Mutating a minibinder against a SiaC family protein

The target is a SiaC family regulatory phosphoprotein domain-containing protein from Microscilla.

Target sequence: MDSLIIKSGKDTPFVCFDTNNNIFEISGESYSVLPNEFYEPVLQWLRNYLSTNRLPITLNIQFSYFNTSTYSPLCELLTTLERYQSNIGEEVTVNWFASQDDNEMINDAHFLKSSFCNLCFKVLPIQAAA

Starting binder sequence: MSEIEELAAAFRKIFDKIKSKKAKKEYLKEIYVKTAALIAEDPENYPELRKVADKLNKSLEKEIEEQEDN

Computed backbone of the complex, before any changes:
């Protein structure tokens, strides 16, 4: 199955789900007023890929910002990965990169880590961008 | 009444008891997690379950935005 690559838009992030190494990335800003229009194809792609994939997956998340509406599709993505890990027994790792100065982002990351406790979920502080 | 509709009603009941806007925002995060889990468990009814979850989530988001800070 071909990799999913979506270039960042005005209010939507970069997405690269690389099927050659199972390293998936979402990065940038996510503040669309209609996030389900952007994220629904991503979720459908993921469900289709996971129906035939049996290998470990790494998800790297590096949002500079996301709005409250992004929470819903983000939770669906994480639930989908958590169920995949449970079903196949292979580890899914989530690396959430957050600026060490962004307390709200760090709090969100830790909430999601505790909510998806079966994933290998790491909150990784990074230096704030200039 | 479907299972997700019953759960949505239960979430609404608890949400309405919360007074603080900040606490409502935190509870809404839990609602997102729970509704996402239900959608994932029932792929046959996924579009219907998503419609119910989206309606609840959008309604609660609007109420939080319209509430004065306390």
């Amino acid at each position: 199955m071909d990799s999913l690559i979506i270039k960042s838009g005005k209010d939507t992030p970069f997405v690269c789900f690389d099927t050659n190494n199972n390293i998936f990335e979402i990065s940038g800003e996510s503040y669309s007023v209609l996030p389900n229009e952007f994220y629904e194809p991503v979720l459908q792609w993921l469900r289709n890929y996971l129906s035939t994939n049996r290998l470990p997956i790494t998800l790297n998340i590096q949002f500079s910002y996301f709005n409250t509406s992004t929470y819903s599709p983000l939770c669906e993505l994480l639930t989908t990965l958590e169920r995949y890990q449970s079903n196949i027994g292979e580890e899914v790792t989530v690396n959430w990169f957050a600026s060490q100065d962004d307390n709200e982002m760090i709090n969100d990351a830790h909430f999601l880590k505790s909510s998806f406790c079966n994933l290998c979920f790491k909150v990784l502080p990074i230096q704030a961008a200039a | 009444m479907s299972e997700i509709e019953e759960l949505a009603a239960a979430f609404r009941k608890i949400f309405d008891k919360i007074k603080s806007k900040k606490a409502k925002k935190e509870y809404l995060k839990e609602i997102y997690v729970k509704t996402a889990a239900l959608i994932a468990e029932d792929p046959e009814n996924y579009p219907e379950l998503r419609k119910v979850a989206d309606k609840l989530n959008k309604s609660l988001e609007k109420e939080i935005e319209e509430q004065e800070d306390n």

All structures and outcomes here are computed predictions, and none rests on a binding measurement.

What does P to D at position 47, in the binder's third helix, do to the starting design? Result: Predicted binding is essentially unchanged, and the starting design stays. Neither side chain makes lasting contact with the target, so the new charge probably has little to act on.

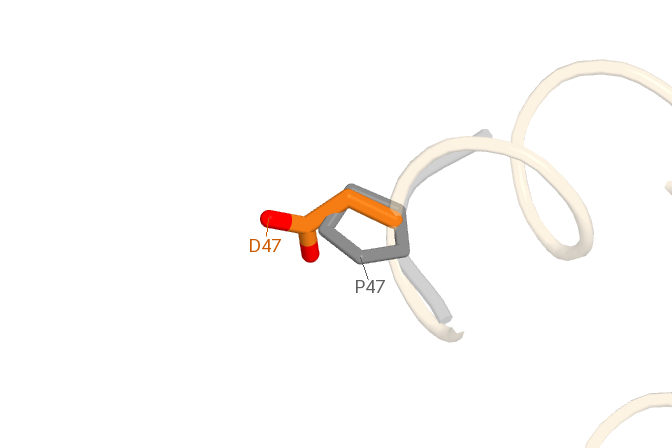
P to D at position 47, with no target residue near enough to draw; close-ups show old side chains in gray, new ones in orange and target residues in blue. Throughout, dashed lines are the polar contacts of just the one model drawn; a bond that most other predictions lack is treated as absent in the text.

How does the binder fare with Y to H at position 32 and A to I at 36, in its second helix, plus D to S at 54, in its third? Result: Predicted affinity decreases, and the variant is set aside. Y32 lay against the target's T68, Y71 and S72; histidine keeps to the same patch and adds hydrogen bonds to T68 and S72. I36 retains alanine's contacts with the target's C75 and E76 and also reaches S72. S54 loses aspartate's hydrogen bond to the target's N36. No one mutation can be blamed.

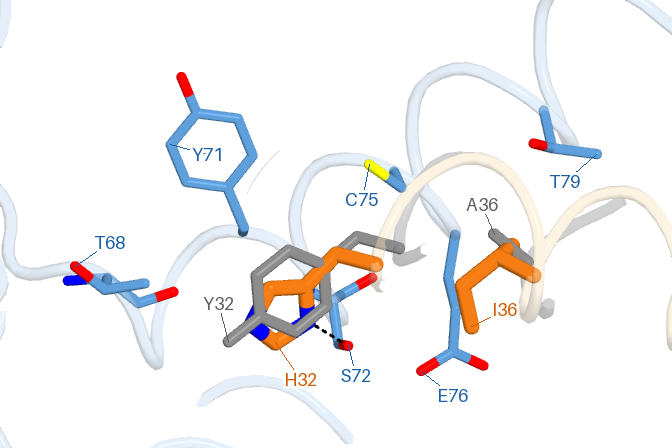
Y to H at position 32 and A to I at 36, with the target's T68, Y71, S72, C75, E76 and T79.

What about A to H at position 36 alone? Result: The variant is less likely to bind, by the model, so alanine stays. Histidine hydrogen-bonds to the target's S72 and still touches C75, but gives up the contact with E76. Both larger residues tried here come with a decline, which suggests that a small side chain lets the helix sit better.

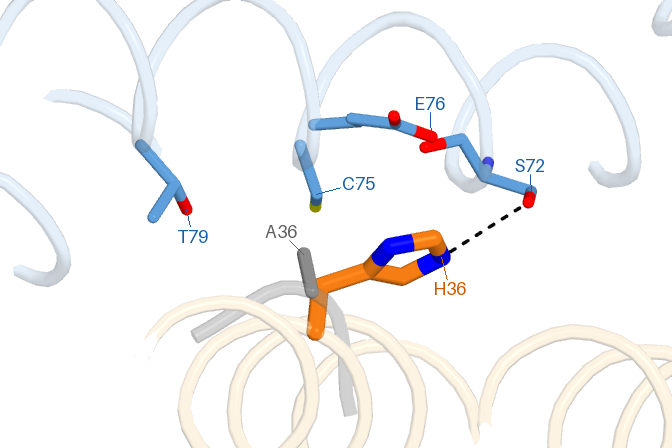
A to H at position 36, beside the target's S72, C75, E76 and T79.

What follows from Y to R at position 32? Result: Predicted affinity is far lower, and the mutation is dropped. The binder can no longer be placed reliably on the target, so arginine's contacts are unknown. A flexible, charged chain may be a poor substitute for a flat ring against the target's uncharged T68, Y71 and S72.

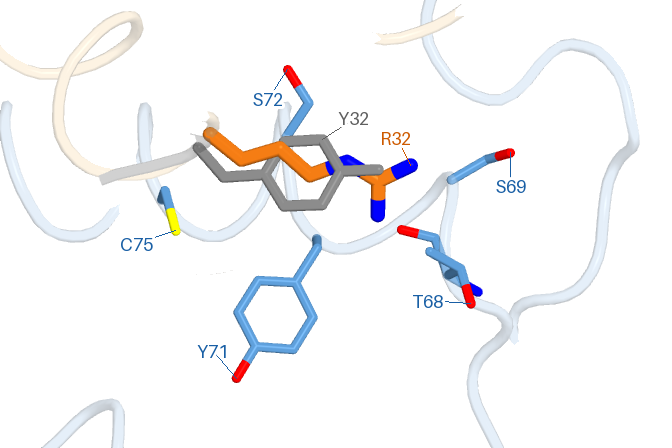
Y to R at position 32, laid onto the earlier design's pose, with the target's T68, S69, Y71, S72 and C75.

How does E to Q at position 41, in the second helix, compare? Result: Predicted affinity increases, and this becomes the best design so far. Both residues only graze the target's R83. Removing a negative charge near an arginine is not an obvious benefit, and the contacts do not explain the gain.

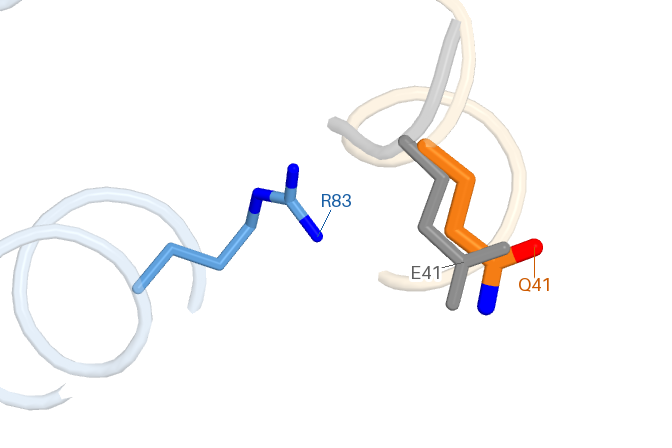
E to Q at position 41, near the target's R83.

What is the effect of R to E at position 50, in the third helix? Result: Predicted binding is greatly reduced, so arginine is kept. R50 forms salt bridges with the target's E40 and E76 and a hydrogen bond to its N36. Glutamate loses these and puts a negative charge beside both acids, so attraction probably turns into repulsion.

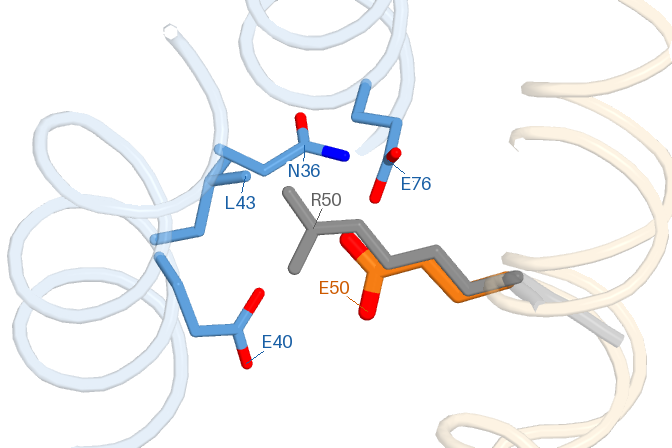
R to E at position 50, with the target's N36, E40, L43 and E76.

What happens with K to I at position 29 and E to R at 30, in the second helix, and E to D at 61, in the third? Result: Predicted affinity is higher, and all three pass into the best design so far. I29 keeps lysine's contacts with the target's Y71 and F111 but loses its salt bridge to D108. The binder's K25 now pairs with that acid and with the target's E104, perhaps compensating. R30 rests against F111 as glutamate did. D61 hydrogen-bonds to the target's T68, where the longer E61 lay against T68 and S69. The credit cannot be divided among them.

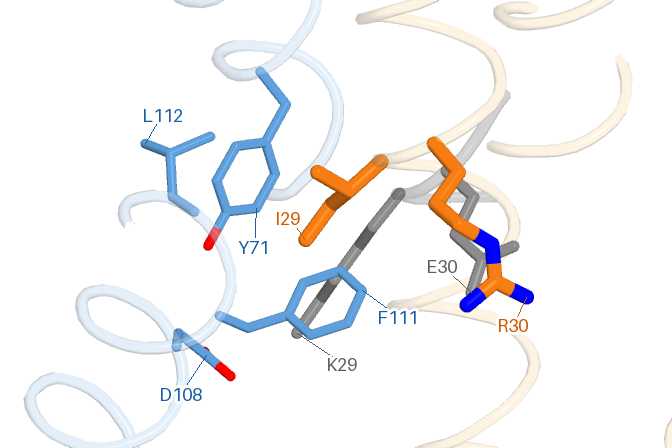
K to I at position 29 and E to R at 30, with the target's Y71, D108, F111 and L112.

What comes of R to A at position 30, A to E at 40 in the second helix, and R to K at 50? Result: Predicted affinity decreases sharply, and none is kept. A30 all but loses contact with the target's F111. The binder's E40 stays against the target's R83, adding a salt bridge to it and a hydrogen bond to T80. K50 hydrogen-bonds to the target's N36 and S72 but lacks arginine's salt bridge to E76. That loss is a plausible cause, in line with the earlier change at 50, though it is not isolated here.

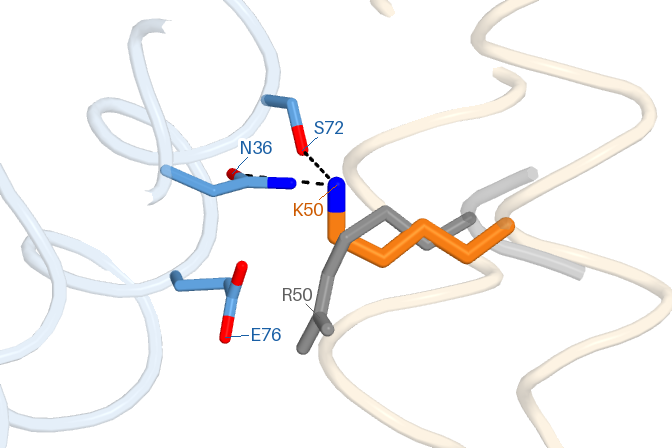
R to K at position 50, with the target's N36, S72 and E76.

What does Y to I at position 32 do on its own? Result: By the model, this variant is much less likely to bind, and tyrosine stays. In the best design so far, Y32 touches the target's Y71, S72 and C75; with isoleucine, no dependable binding arrangement emerges. A shorter, branched side chain may cover too little of the patch to anchor this particular design.

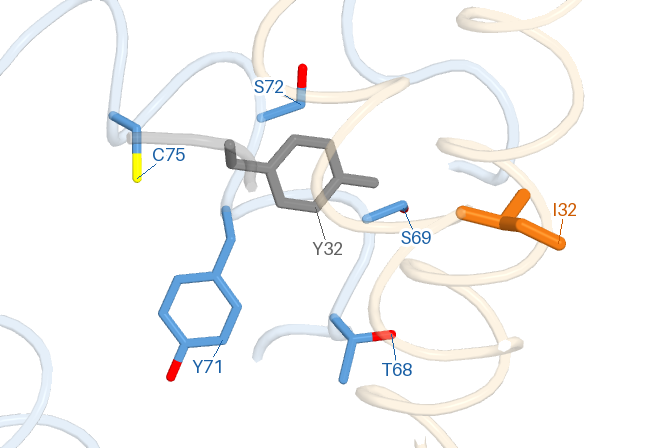
Y to I at position 32, laid onto the earlier design's pose, with the target's T68, S69, Y71, S72 and C75.

How do I to K at position 29, K to L at 58 in the third helix, and D to E at 61 work together? Result: Predicted binding is reduced, and the variant is discarded. K29 regains its salt bridge to the target's D108, while the binder's K25 loses its bridges to E104 and D108. Position 58 stays clear of the target. E61 trades aspartate's hydrogen bond to the target's T68 for one to the S69 backbone. These exchanges do not single out a cause.

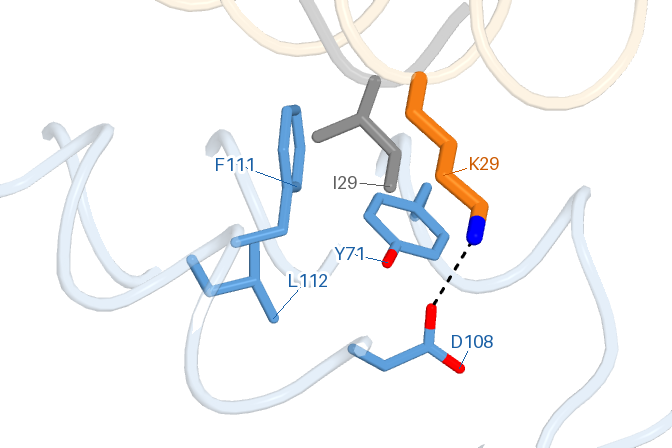
I to K at position 29, with the target's Y71, D108, F111 and L112.

What if I to K at position 29 comes with Q to D at 41 and Y to R at 46, in the third helix? Result: Predicted binding is improved, making this the best design so far. K29 again takes over the target's D108 from the binder's K25, and the binder's V33 recovers contact with F111 and S115. D41 forms a salt bridge with the target's R83, which glutamine only brushed. Y46 had no stable contact in the preceding design, whereas R46 lies against the target's R47 despite their like charges. The bridge to R83 may help, but no mutation is isolated. Lysine at 29 has now accompanied both a decline and a gain.

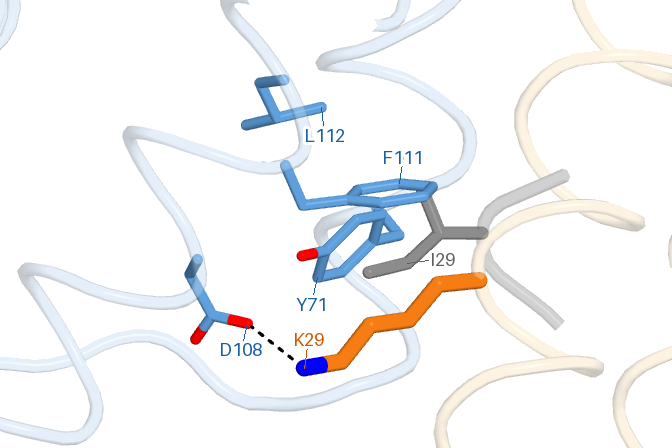
I to K at position 29, beside the target's Y71, D108, F111 and L112.

Does R to E at position 30 make a difference? Result: Predicted affinity is about the same, and R30 remains. Both side chains lean on the target's F111, presumably through their carbon stems, so the charge at the tip seems to matter little.

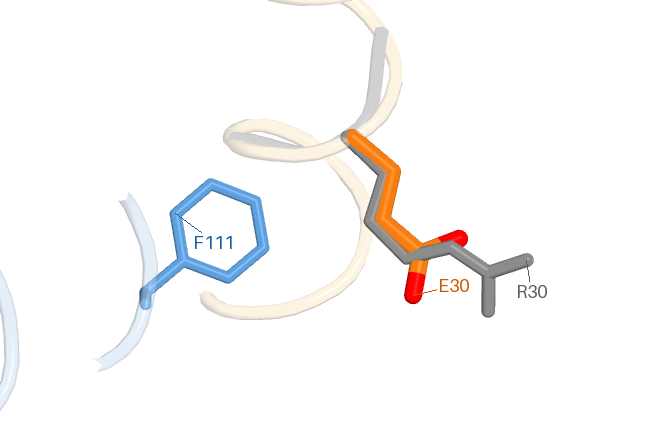
R to E at position 30, next to the target's F111.

How does the design respond to A to V at position 40? Result: Predicted affinity increases, and valine joins the best design so far. Alanine touched the target's T79; valine keeps that contact and reaches E76 as well. Its two extra methyl groups probably fill space between the helices without adding a polar group that needs a partner.

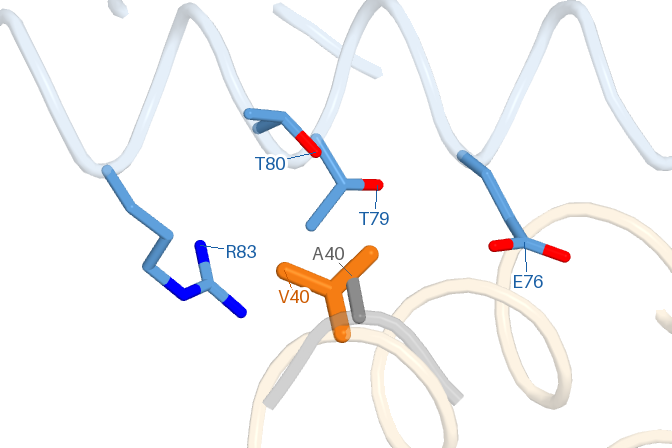
A to V at position 40, with the target's E76, T79, T80 and R83.

What about I to L at position 4, in the first helix? Result: There is no real change in predicted binding, and isoleucine stays. The two residues are chemically similar, and neither engages the target.

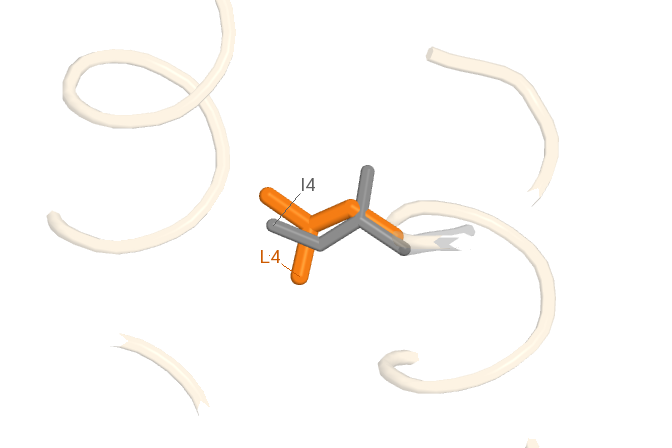
I to L at position 4, with no target residue near enough to draw.

What does P to D at position 47 do in the current design? Result: Predicted binding is again unchanged, so proline is retained. As before, neither residue holds any contact with the target.

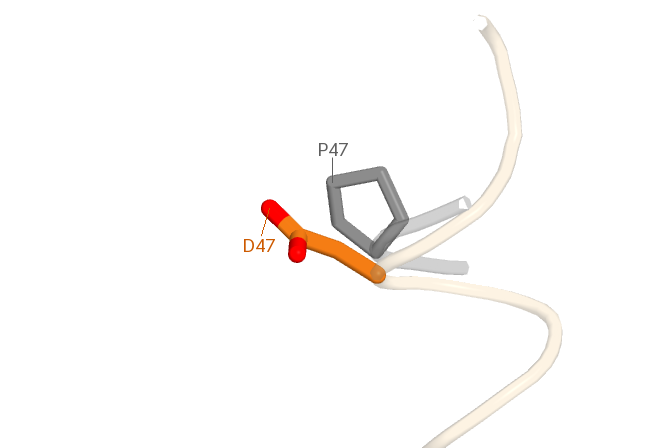
P to D at position 47, with no target residue close enough to show.

What is the outcome of Y to D at position 32, I to V at 39 in the second helix, and D to L at 61? Result: Predicted affinity is much lower, and all three are dropped. The binder shifts on the target. Y32 had touched the target's T68, Y71 and S72, I39 its E76, and D61 its T68, and none of the replacements finds a lasting partner. Exchanging the ring for a small acid may contribute, but the other losses could too.

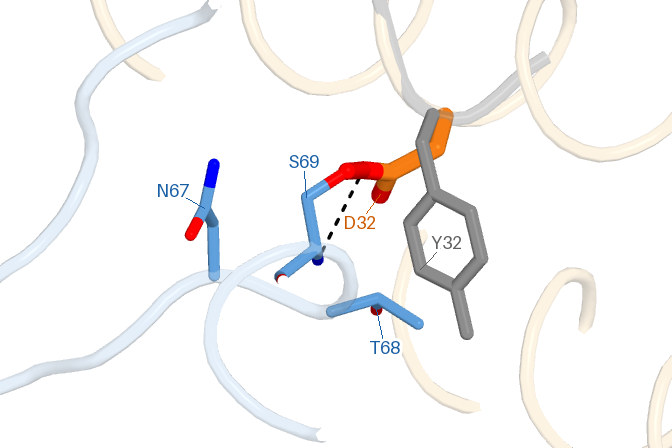
Y to D at position 32, with the old binder laid onto the new pose, near the target's N67, T68 and S69.

How does Y to I at position 32 fare alongside P to D at 47 and D to Q at 54? Result: Predicted affinity holds about level, and the best design so far stands. I32 touches the target's Y71 and S72 but not T68. D47 makes no contact, and Q54 loses the hydrogen bond to the target's N36. Meanwhile, the binder's N57 gains hydrogen bonds to the target's T68 and the S69 backbone. These, or the mutations adopted since isoleucine was first tried, may explain why it is tolerated now. The need for tyrosine appears to depend on the rest of the binder.

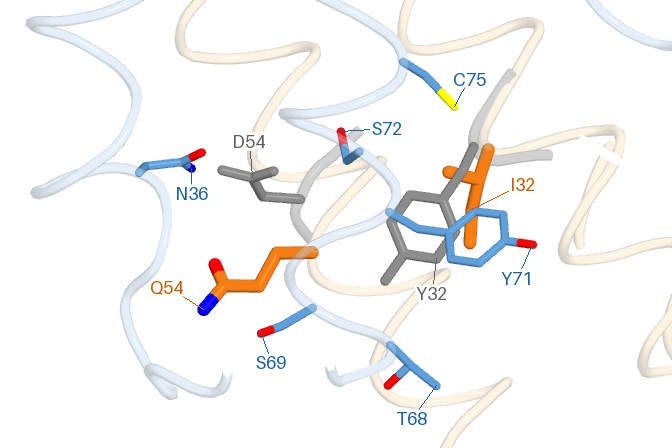
Y to I at position 32 and D to Q at 54, with the target's N36, T68, S69, Y71, S72 and C75.

What happens with L to Q at position 28, A to L at 37 and V to N at 40, all in the second helix? Result: Predicted affinity is lower, and the variant is not kept. Position 28 only skims the target's T68 either way, and L37 makes fuller contact with its T79 than alanine did. N40 keeps T79 and hydrogen-bonds to the target's R47 and T80, but loses valine's contact with E76. A nonpolar residue may suit 40 better, though the other mutations could share the blame.

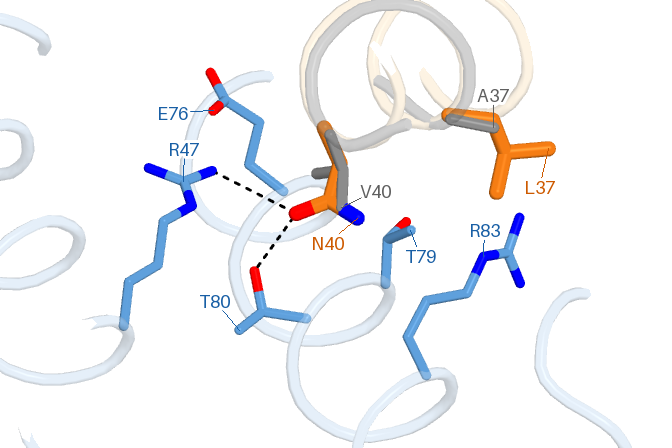
V to N at position 40 and A to L at 37, with the target's R47, E76, T79, T80 and R83.

The best design overall is the variant that introduced V40. It differs from the start by E to R at position 30, A to V at 40, E to D at 41, Y to R at 46 and E to D at 61. Its predicted affinity is far higher than the starting design's, and its interface is modelled with confidence.

Final binder sequence: MSEIEELAAAFRKIFDKIKSKKAKKEYLKRIYVKTAALIVDDPENRPELRKVADKLNKSLDKEIEEQEDN

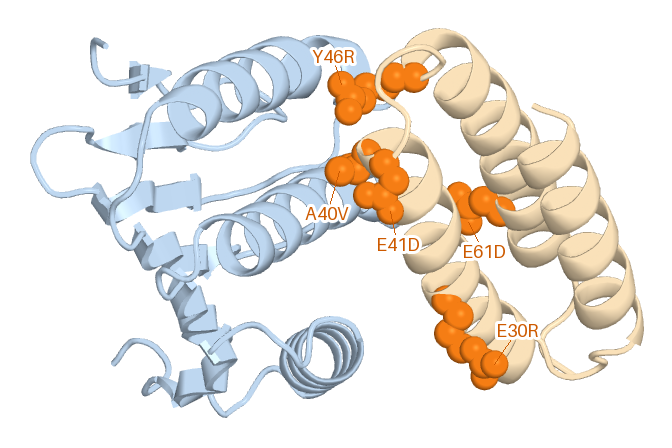
The final complex, with the target in pale blue, the binder in pale orange and the side chains that differ from the start as orange spheres.

The predictions favor a binder whose second helix lays close-fitting side chains along the target. Tyrosine at binder position 32 is the most dependable choice for the target's T68, Y71 and S72, although isoleucine is tolerated in one setting. Position 36 does best with a small alanine against C75 and E76, and position 40 with a nonpolar valine against E76 and T79. The binder's K29, V33 and a long side chain of either charge at 30 gather around the target's F111, with K29 also pairing with D108.

Among the polar contacts, the predictions most clearly favor arginine at binder position 50, facing the target's acidic E40 and E76. Aspartates at 41 and 61, meeting the target's R83 and T68, belong to improved variants but were never tested alone. The predictions argue against an acid at 50, charged residues at 32 and bulk at 36. They also caution against judging a mutation by new hydrogen bonds alone, since several variants gain them and still lose predicted affinity.